Client: Here is my target, a PapC-like C-terminal domain-containing protein from the Pseudomonas syringae group: MVRFKAIVGRRVQFELVRADGSKVPLGASVEDEQGRALAVVDPGSQALVLSEQDVGSLRVRWSDQSCQAAFSLPPRDPARAYERIRVTCQ

My starting design is this antibody Fv: VH: EVQLVESGGGLVQPGGSLRLSCAASGFTISSYKMHWVRQAPGKGLEWVARINLSWGDTRYADSVKGRFTISADTSKNTAYLQMNSLRAEDTAVYYCSRGSSRNDLISGVWGQGTLVTVSS VL: DIQMTQSPSSLSASVGDRVTITCRASQDINNLLAWYQQKPGKAPKLLIYSTYRLQSGVPSRFSGSRSGTDFTLTISSLQPEDFATYYCQQLQSIPYTFGQGTKVEIK

Structure prediction before any mutation:
Amino acid sequence: MVRFKAIVGRRVQFELVRADGSKVPLGASVEDEQGRALAVVDPGSQALVLSEQDVGSLRVRWSDQSCQAAFSLPPRDPARAYERIRVTCQ
Amino acid sequence: EVQLVESGGGLVQPGGSLRLSCAASGFTISSYKMHWVRQAPGKGLEWVARINLSWGDTRYADSVKGRFTISADTSKNTAYLQMNSLRAEDTAVYYCSRGSSRNDLISGVWGQGTLVTVSS
Amino acid sequence: DIQMTQSPSSLSASVGDRVTITCRASQDINNLLAWYQQKPGKAPKLLIYSTYRLQSGVPSRFSGSRSGTDFTLTISSLQPEDFATYYCQQLQSIPYTFGQGTKVEIK
């Protein structure tokens, strides 16, 4: 009998906005504290991340540049398949 | 058993320098974000600086940029605040704090504070 | 900079009263808001993080809530040990600003 490992975490669509109001470049890597790639930024400056933490930070990198975004997820709502959160990346 | 202990405060003349230390025990500072927060006598709290050792990143309040430097020595499990070109308005109790968890900015652990007095 | 406007600046209440303290953020900070308690001569102590999450070891009479950019700390039944000054802090963007504080005095 093969047992599937359950996916642990919450699906979050982050909209990443830089401090000057500009978008994060397409293709930027979204990483955890350990440098693991979690997602890639799309043309709308969005990234879909499976987050195992309700509170934390992301590092976003492209070329020789980076920025960081803190997040705090709202209370879990079983009616929502994912959360949409705009965060400031600075 | 997690503990932060600040030291290095004292009386200094305007234009002088001091280095504050924040010795950590019960955890490894390299795994957390560390802050300095100050409180002028009879006043509220003011965030001063943050270091994220995982990403090699430091950030400062505008009031201290160019004058203060946050750093850490992981072999001593200690964070520092180098304060140069001190002014009377820098007089405060200086607290260090640690993030509540490895991935957040929230000050869940605080030291007792060390007093810095800058008198003209 | 994000300004945190805390109200009231002070209040006086009796043991058992329900007490509310409000912080208004000058712009959206999501849920990146913490509440701290500070007693005279002591370091601040974290009470609430992420708007509504109770820190370990904090009594359940403390709670946090939010309506838009208005954040509220509630003490459901004030105790003598709750005499202190309370601060909010936003963690959305640098500088991580605090409210100016609310002093709570027990009658």

How does it sit?

Consultant: All structures and binding effects here are computed, not measured. H: and L: mark the heavy and light chains, numbered sequentially; unprefixed residues are the target's. H:Trp55 lies across Glu33, Ser57, Leu58, Arg59 and Gln68, with H:Lys33 forming a salt bridge to Glu33. The light chain covers Ala70 through Pro75 and reaches the backbone of Arg86 and Gln90.

Client: What about H:Lys33Gln+H:Asn52Ser?

Consultant: Besides its salt bridge, H:Lys33 in CDR-H1 hydrogen-bonds to Ser57; H:Asn52 in CDR-H2 only grazes Glu33 and Gln68. Predicted binding is essentially unchanged. The glutamine brushes Ser57, the serine has no lasting contact, and H:Trp55 loses its bond to the Glu33 backbone. The contacts don't explain why these losses are tolerated.

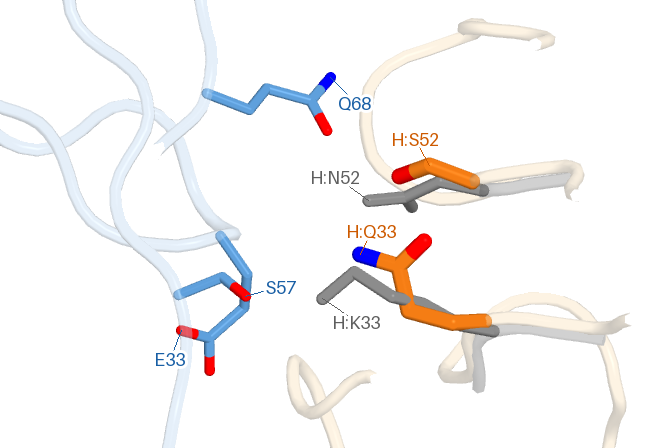
H:Lys33Gln+H:Asn52Ser near Glu33, Ser57 and Gln68, with old side chains gray, new ones orange and target residues blue. These views use one predicted model apiece and draw its polar contacts as dashes; the text goes by what most predictions agree on, which may be fewer bonds.

Client: And H:Lys33His+L:Asn30Arg+L:Tyr52Phe?

Consultant: H:Lys33 pairs with Glu33, and L:Asn30 in CDR-L1 bonds to the Arg86 backbone. L:Tyr52 in CDR-L2 bonds to the Leu73 backbone and rests on Pro74 and Pro75. This mutant is a far poorer predicted binder, with no reliable placement on the target. Losing the tyrosine hydroxyl or bringing arginine near Arg86 could hurt, but no substitution can be singled out.

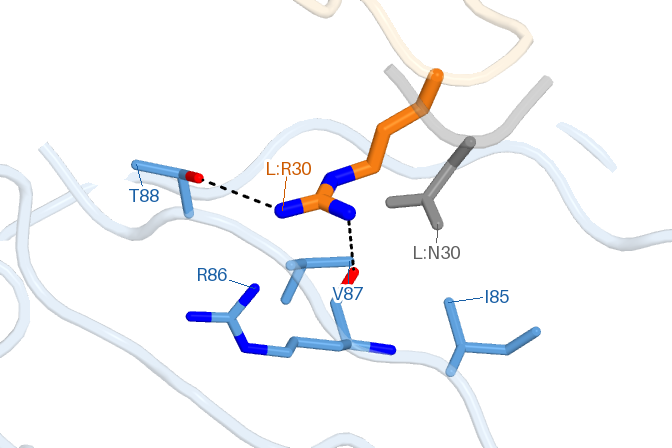
L:Asn30Arg beside Ile85, Arg86, Val87 and Thr88.

Client: How does H:Arg50Tyr+H:Ser54Asp fare?

Consultant: Both lie in CDR-H2, where H:Arg50 hydrogen-bonds to Gln68 and H:Ser54 skims Glu33. The predicted effect is negative. Tyrosine keeps the Gln68 bond, but the aspartate sits near Glu33, suggesting charge repulsion. H:Asp57 also loses its Gln68 bond, and H:Trp55 its packing against Ser57.

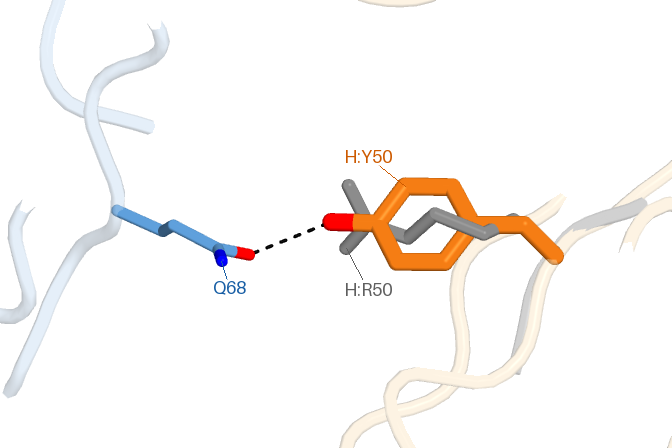
H:Arg50Tyr next to Gln68.

Client: What happens with H:Trp55Val+L:Tyr52Trp+L:Gln92Thr?

Consultant: H:Trp55 spreads over its broad patch from CDR-H2, L:Tyr52 meets Leu73 and the prolines, and L:Gln92 in CDR-L3 grazes Arg86, Thr88 and Gln90. The combination is predicted to diminish binding sharply. Valine packs only against Arg59, the new tryptophan only against Pro75, and threonine remains peripheral. Lost packing probably outweighs a new bond from H:Asn52 to Glu33.

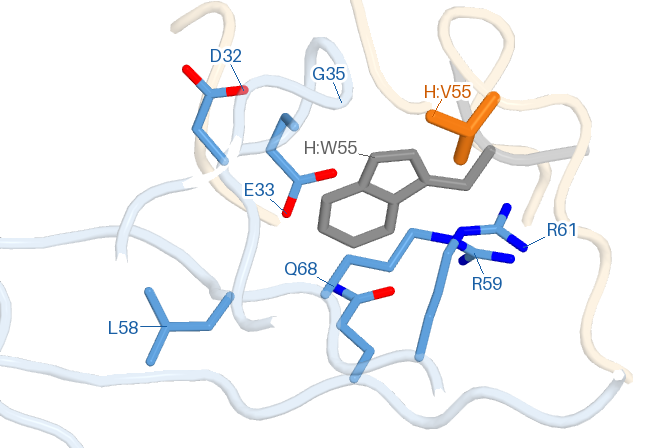
H:Trp55Val among Asp32, Glu33, Leu58, Arg59 and Gln68.

Client: H:Asp57Gln on its own?

Consultant: This CDR-H2 aspartate packs against Gln68 and hydrogen-bonds to it. The predicted effect is neutral. Glutamine makes only glancing contacts there, and H:Trp55 trades Glu33 for Ser66, while L:Arg53 gains packing against Val55. Such shifts may offset the lost bond.

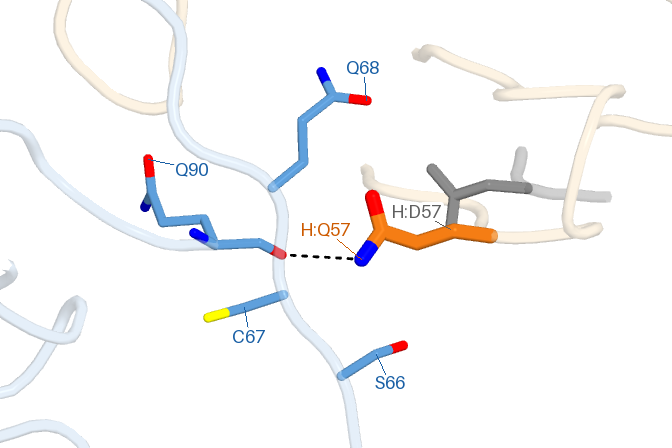
H:Asp57Gln near Ser66, Cys67, Gln68 and Gln90.

Client: What about L:Gln92Gly+L:Ile94Phe?

Consultant: In CDR-L3, L:Gln92 makes only light contact, and L:Ile94 bonds to Gln90 through its backbone. The pair is predicted to boost binding and becomes the parent sequence. Phenylalanine keeps that bond and adds packing against Gln90, while glycine just brushes Thr88. The ring plausibly covers more surface, though glycine may contribute too.

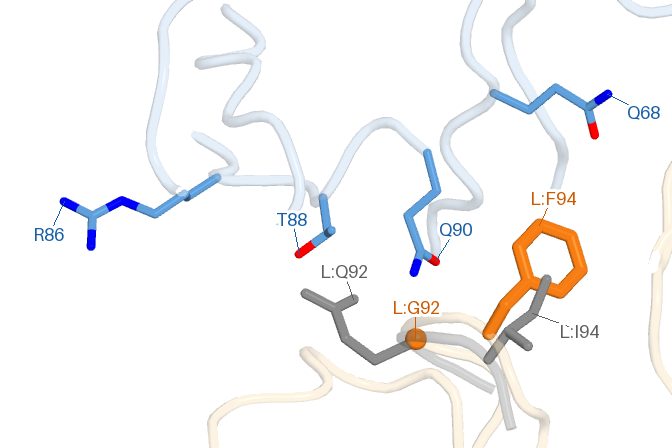
L:Gln92Gly+L:Ile94Phe with Gln68, Arg86, Thr88 and Gln90.

Client: From there, H:Arg102Tyr+L:Phe94Tyr?

Consultant: H:Arg102 in CDR-H3 skims Glu33, and L:Phe94 holds Gln90. This is a poorer predicted binder. H:Tyr102 gains backbone bonds to Ser57 and L:Tyr94 keeps the Gln90 contacts, so the contacts offer no clear explanation. Removing a positive charge near Glu33 is one possibility.

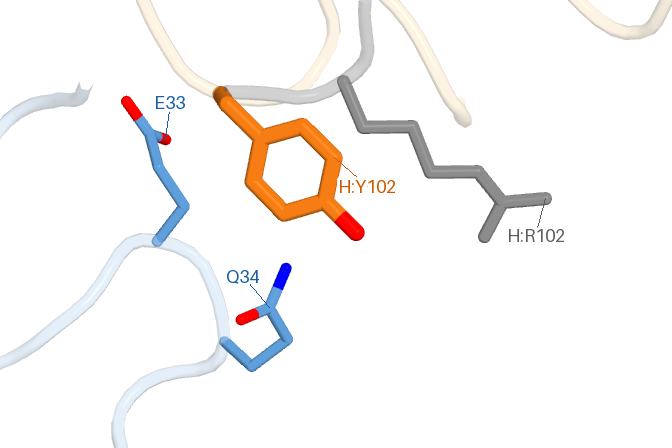
H:Arg102Tyr beside Glu33 and Gln34.

Client: And H:Asp57Gln+H:Asn103Gln+L:Phe94Ser?

Consultant: H:Asp57 bonds to Gln68, and L:Phe94 lies against Gln90. H:Asn103 in CDR-H3 packs against Glu33 and Gln53, hydrogen-bonding to the latter. The predicted effect is negative. The Gln68 and Gln53 bonds vanish, although H:Gln103 gains a backbone bond to Ser57, and serine keeps only its backbone bond to Gln90. Since H:Asp57Gln was neutral earlier, the other substitutions are likelier causes.

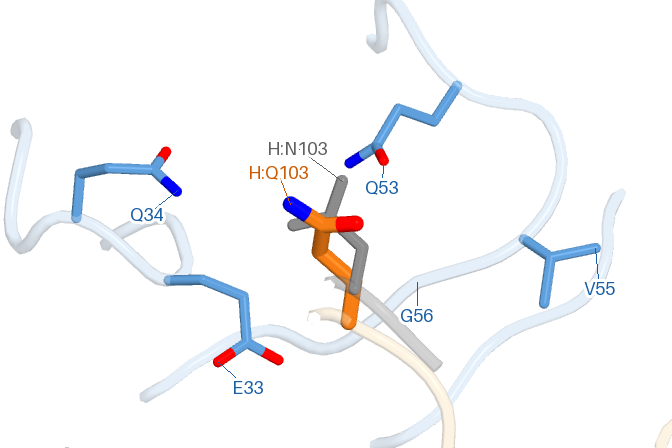
H:Asn103Gln near Glu33, Gln53, Val55 and Gly56.

Client: How about H:Lys33Asn+H:Trp55Tyr+L:Leu32Val?

Consultant: These replace the Glu33 salt bridge, the broadly packed tryptophan and a CDR-L1 leucine lying on Ala70, Phe71 and Ser72. Together they are predicted to diminish binding. Asparagine finds no steady partner, tyrosine packs only against Arg59, and valine misses Ser72. New CDR-H3 contacts with Glu33 and Val55 apparently cannot make up for the smaller side chains.

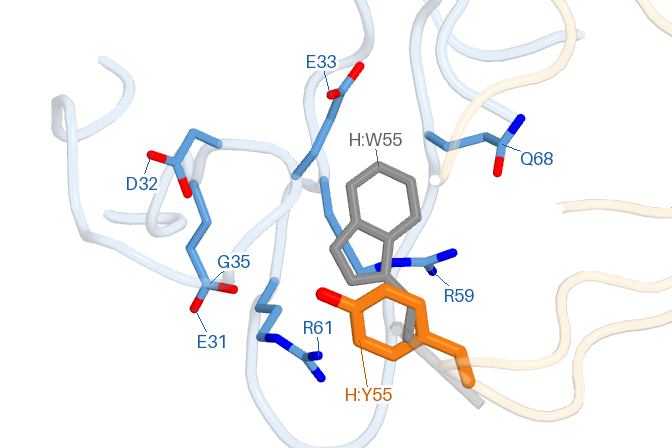
H:Trp55Tyr among Asp32, Glu33, Arg59 and Gln68.

Client: What does L:Ser93Asp do?

Consultant: This CDR-L3 serine lightly touches Thr88 and Gln90. The predicted effect is strongly negative. Aspartate packs against Gln90 and hydrogen-bonds to it, so the contacts alone don't account for this. Partly burying a charge may cost more than the bond returns.

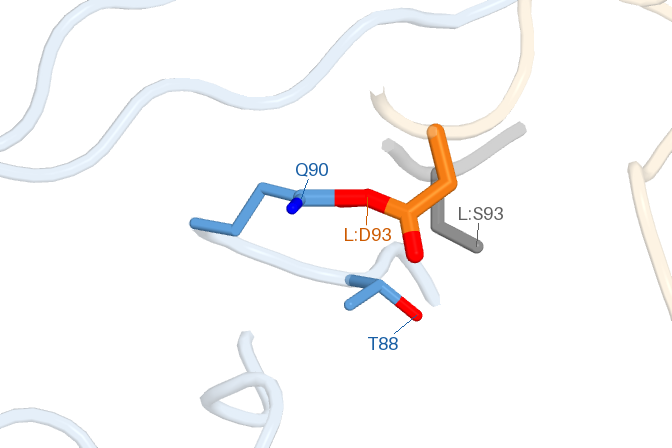
L:Ser93Asp beside Thr88 and Gln90.

Client: And H:Trp55Lys?

Consultant: In the parent sequence, the tryptophan covers Glu33, Ser57 through Arg59, and Gln68, and its backbone bonds to Arg59. The mutant is a much poorer predicted binder, and its position on the target is uncertain. Lysine might seem suited to Glu33, but as with valine and tyrosine, it probably cannot replace the broad indole ring.

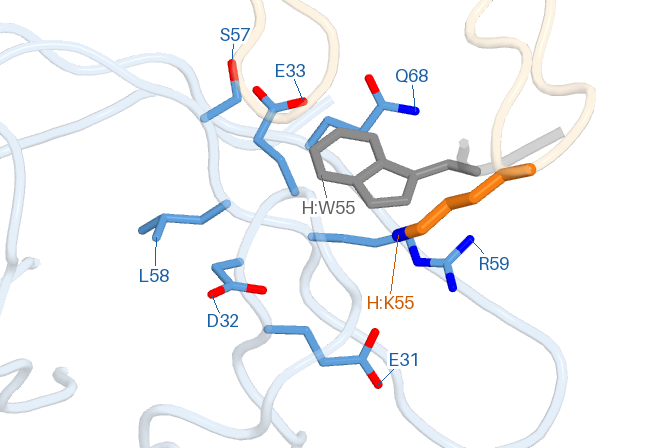
H:Trp55Lys laid onto the parent's pose, near Glu33, Ser57, Leu58, Arg59 and Gln68.

Client: What about L:Ser50Arg?

Consultant: This CDR-L2 serine hydrogen-bonds to Ser72. The substitution is predicted to boost binding, so it joins the parent sequence. Arginine gives up that bond but packs against Val55 and Ser72. Its length likely lets it span both strands, and nearby Asp54 may favor its charge.

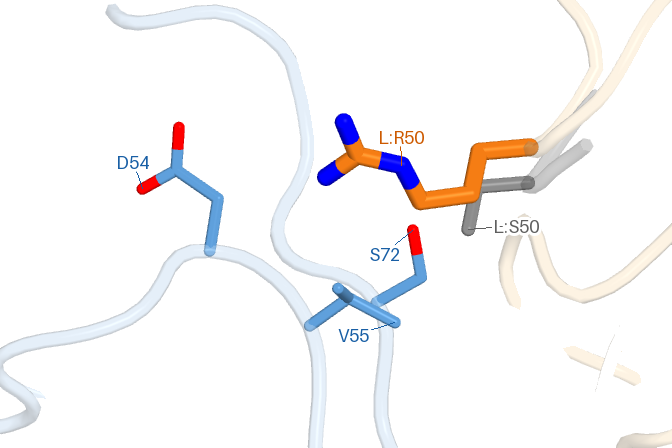
L:Ser50Arg with Asp54, Val55 and Ser72.

Client: Then H:Lys33Tyr+H:Asn103Phe?

Consultant: H:Lys33 pairs with Glu33, while H:Asn103 now bonds to Gln53 and packs against it and Val55. The predicted effect is negative. Tyrosine bonds to Ser57, phenylalanine packs against Glu33, and H:Trp55 gains contact with Asp32. These seem a poor trade for the salt bridge and the hold on Gln53.

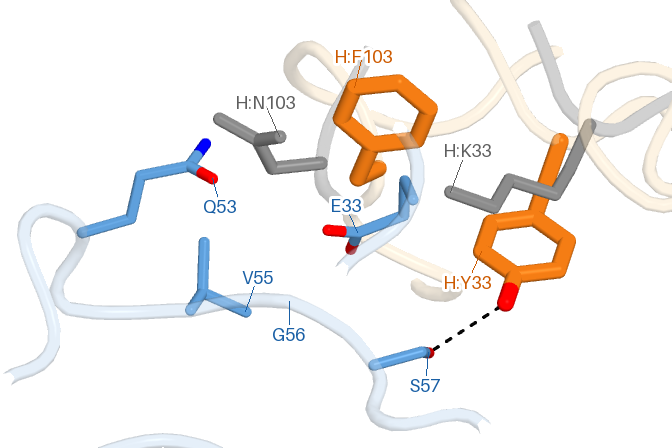
H:Lys33Tyr+H:Asn103Phe near Glu33, Gln53, Val55 and Ser57.

Client: How does H:Arg59His+L:Leu32Ser do?

Consultant: H:Arg59 in CDR-H2 bonds to the Gln90 backbone, and L:Leu32 covers Ala70 through Ser72. The pair is predicted to diminish binding severely, and no dependable arrangement of the complex emerges. Histidine may be too short and serine too small and polar, but their effects cannot be separated.

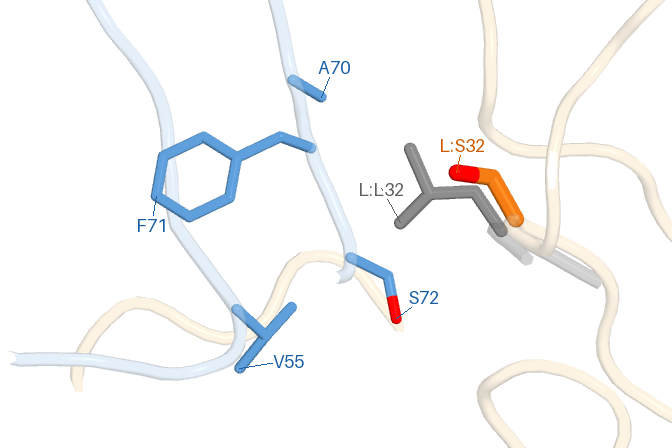
L:Leu32Ser laid onto the parent's pose, beside Val55, Ala70, Phe71 and Ser72.

Client: And H:Asp57Gln+H:Asn103Thr?

Consultant: H:Asp57 bonds to Gln68, and H:Asn103 to Gln53. This mutant is a poorer predicted binder. Glutamine retains the Gln68 bond here. Threonine still packs against Gln53 and Val55, but bonds to the Val55 backbone instead. The Gln53 bond may matter, since glutamine and phenylalanine at this position lose it too.

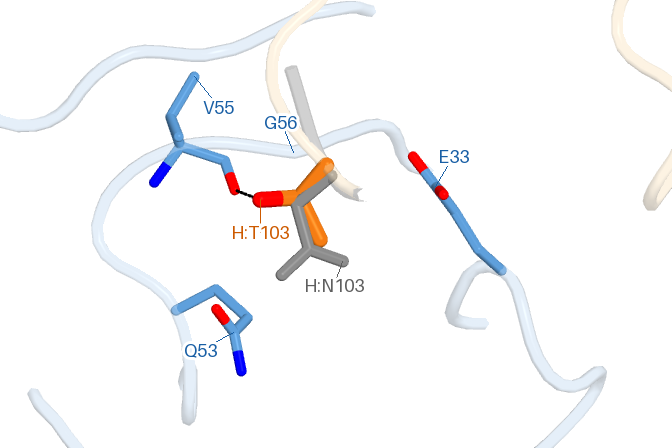
H:Asn103Thr near Glu33, Gln53, Val55 and Gly56.

Client: What about H:Lys33Ser alone?

Consultant: The lysine supplies the salt bridge to Glu33. The predicted effect is negative. Serine makes no lasting contact, H:Asn103 loses its Gln53 bond, and both it and H:Asp104 come off Val55. Lysine may help position CDR-H3, though the earlier neutral mutant with glutamine suggests its charge is not always essential.

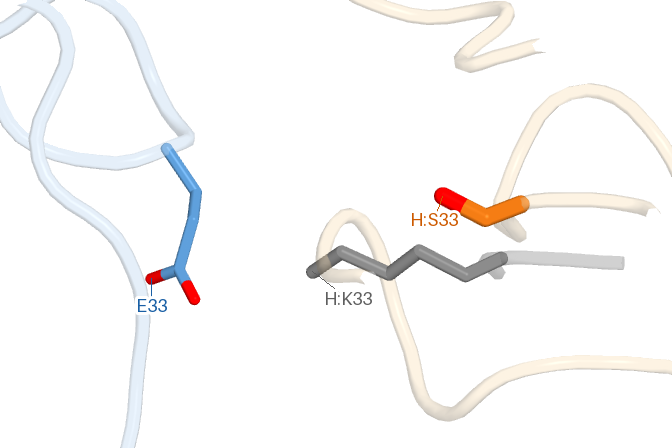
H:Lys33Ser beside Glu33.

Client: And H:Arg50Ser+H:Ser100Arg+L:Thr51Ala?

Consultant: H:Arg50 bonds to Gln68, whereas H:Ser100 in CDR-H3 and L:Thr51 in CDR-L2 have no steady target contact. This is a better predicted binder and becomes the parent sequence. None of the new residues consistently touches the target. However, L:Arg50 gains Asp54 packing and a Ser72 bond, and L:Ser93 exchanges a Gln90 bond for Thr88 packing. The benefit may be indirect, through how the loops settle, and cannot be assigned to one substitution.

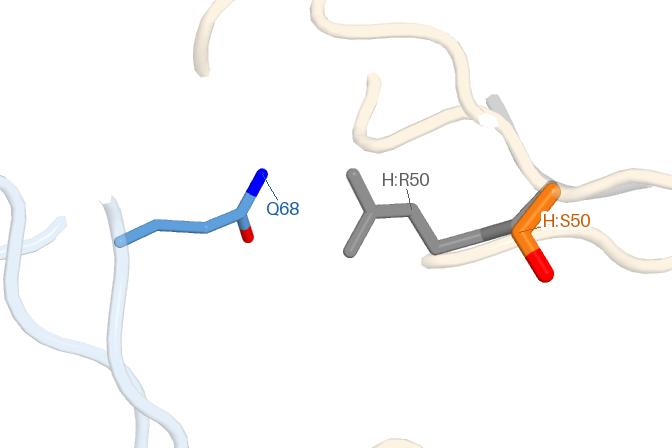
H:Arg50Ser next to Gln68.

Client: Which design is best overall?

Consultant: That one, a far better predicted binder than the start, with a confidently modelled interface. It carries H:Arg50Ser+H:Ser100Arg+L:Ser50Arg+L:Thr51Ala+L:Gln92Gly+L:Ile94Phe: VH: EVQLVESGGGLVQPGGSLRLSCAASGFTISSYKMHWVRQAPGKGLEWVASINLSWGDTRYADSVKGRFTISADTSKNTAYLQMNSLRAEDTAVYYCSRGRSRNDLISGVWGQGTLVTVSS VL: DIQMTQSPSSLSASVGDRVTITCRASQDINNLLAWYQQKPGKAPKLLIYRAYRLQSGVPSRFSGSRSGTDFTLTISSLQPEDFATYYCQQLGSFPYTFGQGTKVEIK

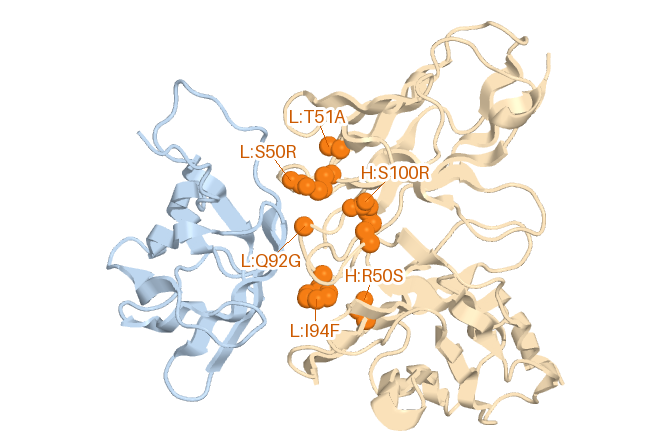
The final complex, with the target pale blue, the binder pale orange and side chains differing from the start as orange spheres.

Client: So what does this target want from a binder?

Consultant: The predictions favor large side chains lying across its strands: H:Trp55 over Ser57 through Arg59, L:Arg50 between Val55 and Ser72, and L:Phe94 against Gln68 and Gln90. They also favor H:Lys33 opposite Glu33 and the short amide of H:Asn103 at Gln53. Hydrophobic L:Leu32 on Ala70 through Ser72, L:Tyr52 on Pro75 and H:Arg59 reaching Gln90 look worth keeping, although these, like positions H:103 and L:94, were changed only in combinations. The hydrogen bonds to Gln68 appear more dispensable.

The predictions argue against replacing H:Trp55, putting aspartate at L:93 and, less certainly, adding negative charge beside Glu33. They also discourage choosing a substitution merely because it adds a hydrogen bond.